The nanobody described here covers a patch of helix and strand on a nucleotidyltransferase domain-containing protein from Vulcanisaeta. The structures and outcomes that follow are a model's predictions, plausible but never checked by experiment.

Target sequence: MNIEEVILEATKIVTPSPEEKVKVMNVANDILKLLTSELLKRNYRNFDVTIQGSVAKDTWLPGDRDIDIFIVLSRDYFNMIKDGSIINDLIGIAVENNINWNIKYAQHPYIQFLIDDFEIDVVPCIRINLVRNH

Starting nanobody: QVQLVESGGGLVQAGGSLRLSCAASGFTSPIIEMAWYRQAPGKEREWVAAIAVVLGITKYADSVKGRFTISRDNAKNTVYLQMNSLKPEDTAVYYCYVLSASEYWGQGTQVTVSA

Numbering runs sequentially along each chain, with no antibody scheme. Each candidate makes two edits to the reference, the best nanobody so far.

What do P30R and L99I do? In CDR1, P30 rests on target D83, while L99 in CDR3 lies against target I103, Y105 and P109. The candidate ranks higher and becomes the reference. R30 only grazes target D83, S85 and N88, I99 keeps I103 and P109, and binder I32 now reaches I103 too. Isoleucine may fit this hydrophobic patch better, though either edit could be responsible.

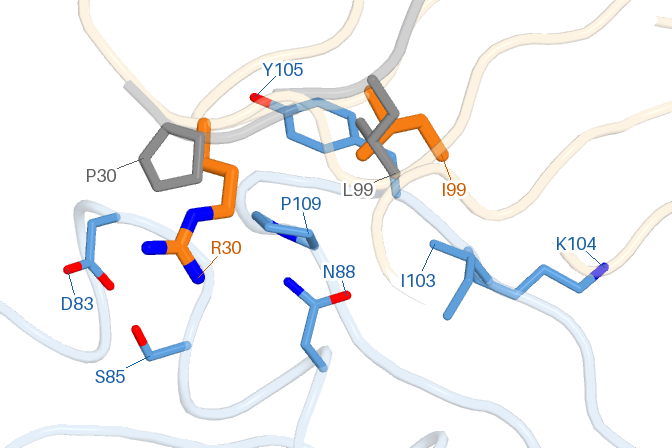
P30R and L99I near target D83, I103 and P109, with old side chains gray, new ones orange and target residues blue. Throughout, dashed lines are the polar contacts of just the one model drawn; some don't hold up in repeat predictions, and the text doesn't count them.

How about V54L and S102L? V54 in CDR2 sits against target N88, and S102 in CDR3 brushes target Y105. Predicted affinity holds about level, so the reference stays. L54 still meets N88, L102 leans on Y105, and binder R30 hydrogen-bonds to target S85, all without evident benefit.

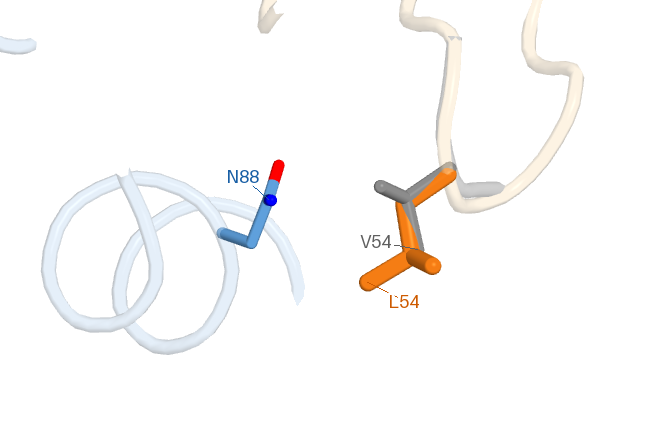
V54L beside target N88.

What happens with L55V and I57M in CDR2? L55 skims I91 and G92 on the target's helix, and I57 rests on target W101. This candidate comes out behind in the prediction. V55 settles against I91, but M57 trades W101 for target V95, and leaving the broad tryptophan ring may be the cost.

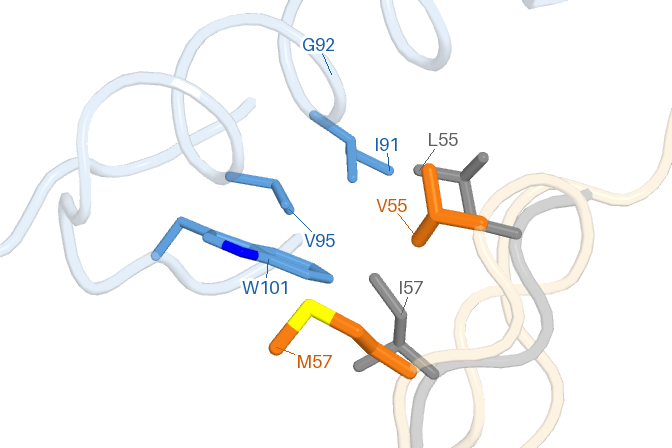
L55V and I57M with target I91, G92, V95 and W101.

Where do I32R and I99F lead? Both isoleucines contact target I103 and P109, and I32 also meets target G84 and I87. Predicted affinity falls sharply, and the model cannot place the nanobody reliably. A charge or a bulky ring could each disrupt this hydrophobic cluster.

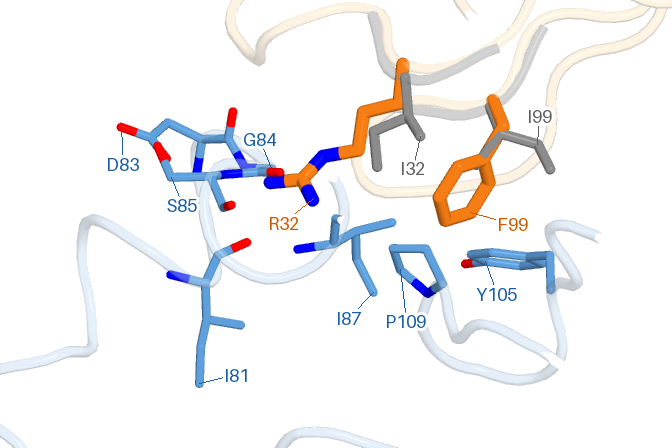
I32R and I99F, laid onto the reference pose, near target G84, I87, Y105 and P109.

How do K59L and A101L fare? Binder K59 lies along target W101 and hydrogen-bonds to its backbone, while binder A101 in CDR3 lightly touches target K82, Y105 and P109. By the model, the candidate is far less likely to bind, and its placement is uncertain. Leucine cannot make lysine's side-chain hydrogen bond, though crowding in CDR3 may also matter.

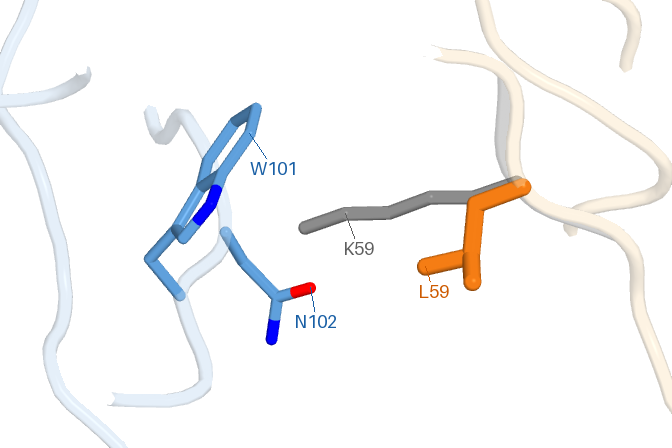
K59L, laid onto the reference pose, beside target W101 and N102.

What if CDR1 takes R30Y and I32Q? R30 grazes target D83, S85 and N88, and I32 nestles among target G84, I87, I103 and P109. The result ranks far lower, with no dependable pose. As with arginine earlier, a polar group at binder position 32 probably suits these surroundings poorly, but the tyrosine may contribute.

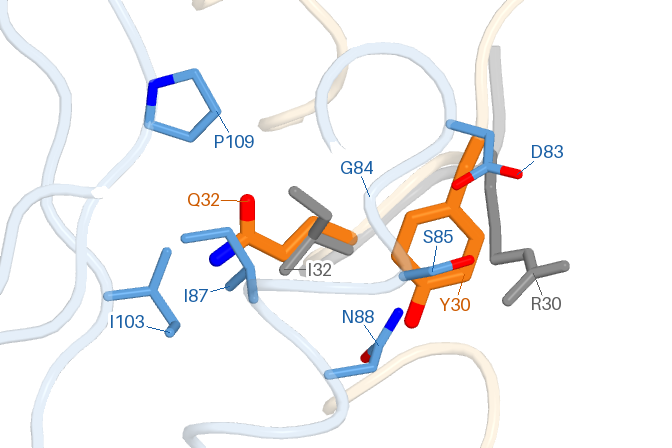
R30Y and I32Q, laid onto the reference pose, near target D83, I87, I103 and P109.

And S29K with Y97A? S29 in CDR1 hydrogen-bonds to the backbone of target K82, and Y97 in CDR3 just reaches target Y105. This pair finishes far behind in the prediction, leaving no trustworthy contacts to read. The new lysine may repel K82, or losing the tyrosine may leave CDR3 unsupported.

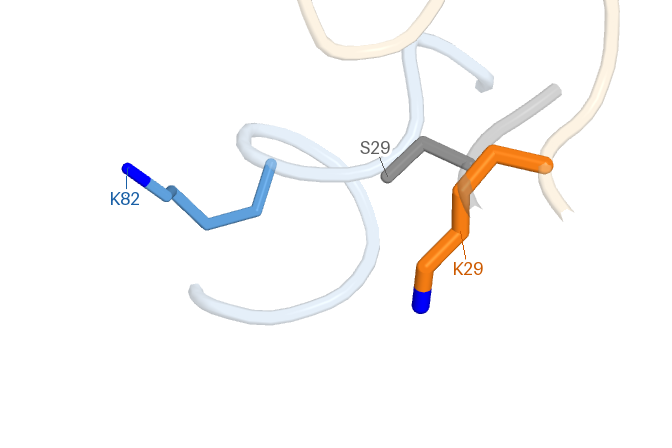
S29K beside target K82.

What comes of I57V and S102G? Binder I57 rests on target W101, and S102 brushes target Y105. Predicted affinity falls. Yet V57 touches both V95 and W101 on the target, G102 still skims Y105, and new hydrogen bonds reach target N102 and Y105. The contacts do not explain the loss, though glycine might loosen CDR3.

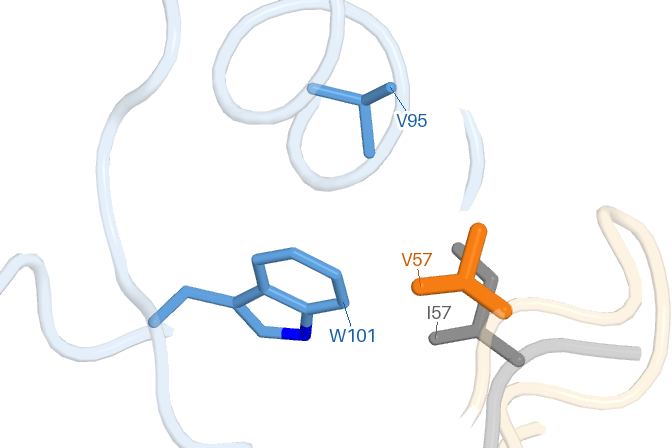
I57V with target V95 and W101.

How does I57T do alongside I99L? I57 contacts target W101, and I99, here reverting to its starting residue, contacts target I103 and P109. The candidate ranks much lower and finds no reliable placement. Since the starting design accommodates L99, suspicion leans toward the polar threonine on a hydrophobic surface.

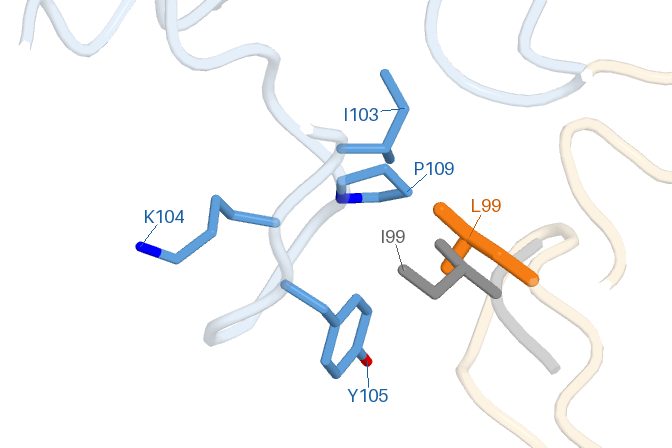
I99L with target I103, K104, Y105 and P109.

What about V54A and L55S? Both positions face the target's helix, V54 against N88 and L55 just reaching I91 and G92. The model makes this candidate less likely to bind. A54 hardly meets N88 and S55 has no lasting contact, suggesting that these side chains are too small to cover the helix.

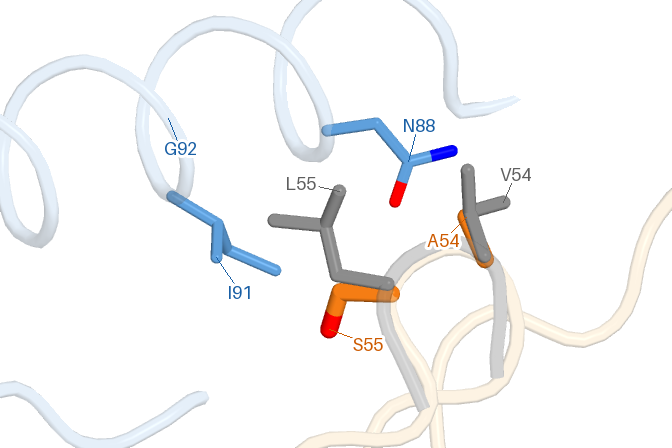
V54A and L55S with target N88, I91 and G92.

What do I99V and E103V bring to CDR3? I99 sits on target I103 and P109, and binder E103 lies against target Y105. The candidate ranks lower. V103 keeps Y105 and binder R30 gains a hydrogen bond to target S85, but V99 retains only P109. Valine may be too short to span the patch.

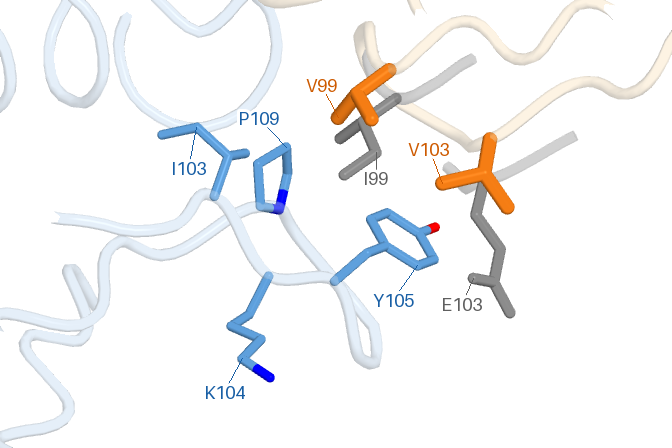
I99V and E103V with target I103, K104, Y105 and P109.

How does CDR1 respond to S29Y and E33L? S29 hydrogen-bonds to the backbone of target K82, and E33 lies against target I103. Predicted affinity rises, and both edits enter the reference. Y29 rests on K82 in place of the hydrogen bond, and L33 covers I103. Binder I32 lets go of I103, while S102 settles onto target Y105. Replacing a charge with leucine beside an isoleucine plausibly helps, as may laying a ring along a lysine.

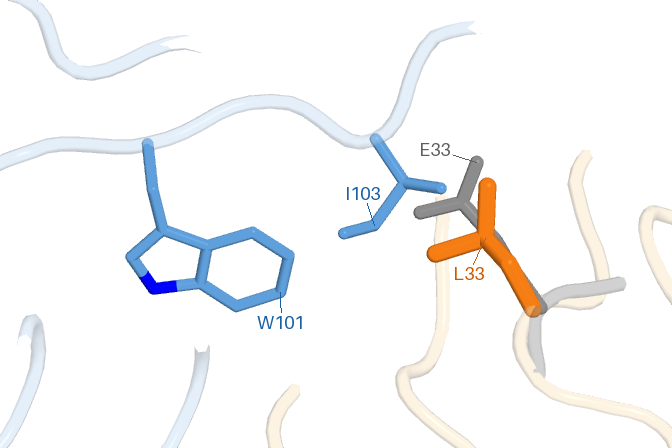
E33L with target W101 and I103.

What follows from Y97F and S100N in CDR3? Binder Y97 and S100 make glancing contact with target Y105 and P109, respectively. The candidate is much less likely to bind, by the model, and its pose is unresolved. Such light contacts do not explain this, but the two residues may help shape the loop.

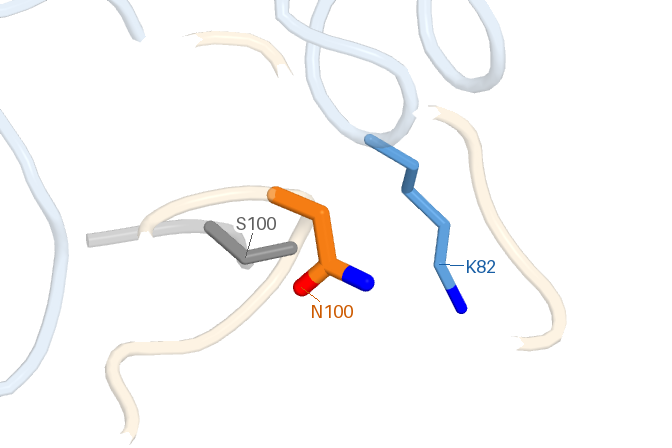
S100N near target K82.

Where do A52V and L55Q land? In CDR2, A52 skims target I91 and W101, and L55 now rests on I91. They come out far behind in the prediction, without a credible pose. Valine may crowd a tight space, and glutamine may be too polar for I91.

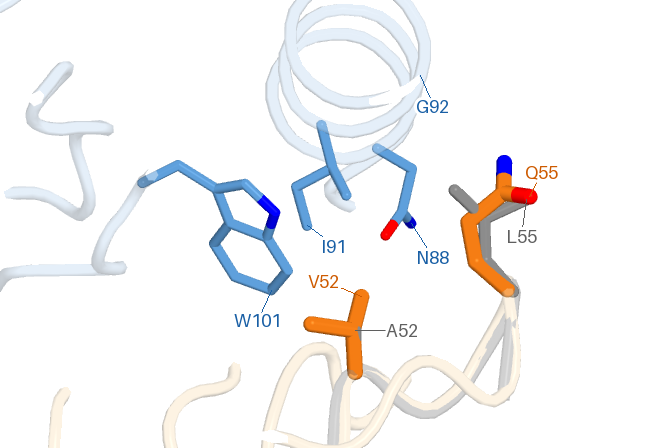
A52V and L55Q, laid onto the reference pose, with target N88, I91, G92 and W101.

What is the effect of K59S and I99T? Binder K59 lies along target W101 and hydrogen-bonds both to its backbone and to target N100, while I99 covers target I103 and P109. Predicted affinity falls steeply, and the model settles on no convincing arrangement. Serine is probably too short to reach the lysine's partners, and threonine would bring a hydroxyl into the hydrophobic patch. Either change could account for the drop.

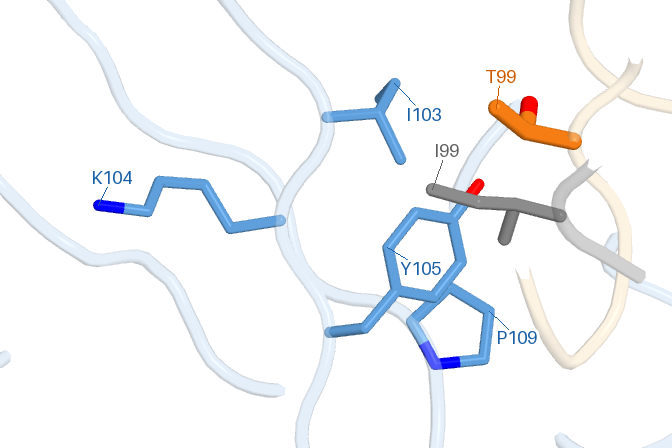
I99T with target I103, K104, Y105 and P109.

What happens with R30P and I57V? R30, reverting to proline, grazes target D83, S85 and N88, and I57 in this reference sits on target V95. The candidate ranks higher and becomes the reference. P30 rests on D83 again, and V57 spans target V95 and W101. Binder L33 also reaches W101, and S102 hydrogen-bonds to target Y105. Proline may steady CDR1, or valine may improve the fit. Both residues also appear in lower-ranked designs, so their value may depend on the accompanying edits.

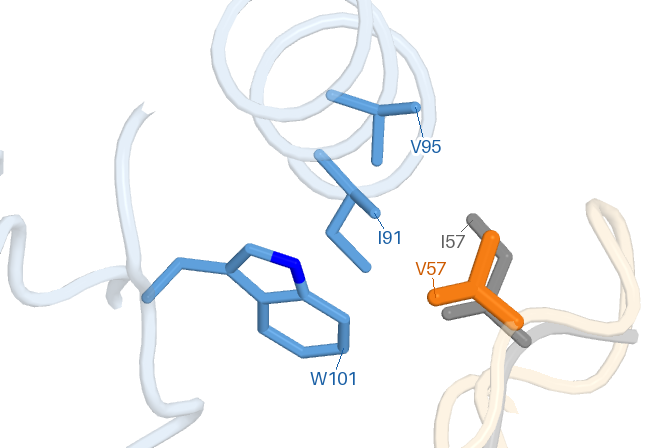
I57V with target I91, V95 and W101.

This reference is the best design overall. It differs from the starting nanobody by S29Y, E33L, I57V and L99I, ranks far higher, and has a confidently predicted interface.

Final nanobody: QVQLVESGGGLVQAGGSLRLSCAASGFTYPIILMAWYRQAPGKEREWVAAIAVVLGVTKYADSVKGRFTISRDNAKNTVYLQMNSLKPEDTAVYYCYVISASEYWGQGTQVTVSA

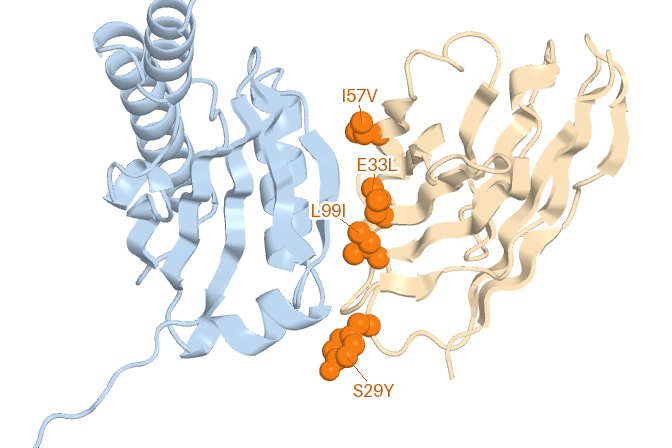
The whole final complex, with the target pale blue, the binder pale orange and the side chains that differ from the start as orange spheres.

So what does this target want from a binder? The predictions favor a core of medium-sized aliphatic side chains. Binder I32 covers target G84, I87 and P109, L33 covers target W101 and I103, and I99 spans target I103 and P109. CDR2 extends that nonpolar surface, with a small A52 against target I91 and W101, valine or leucine at position 54 against target N88, L55 on target I91, and V57 across target V95 and W101.

Around the core, the model prefers a long hydrogen-bond donor at binder position 59, where lysine reaches target N100 and the backbone of W101. Binder Y29 and P30 lie on target K82 and D83, while binder S102 and E103 meet target Y105, the serine adding a hydrogen bond.

Because the edits come in pairs, the warnings are inferences. The predictions argue against charged or polar residues at binder positions 32, 55, 57 and 99, a ring or a shorter side chain at 99, and a lysine facing target K82. They also discourage enlarging binder A52, S100 or A101 and replacing binder K59 or Y97.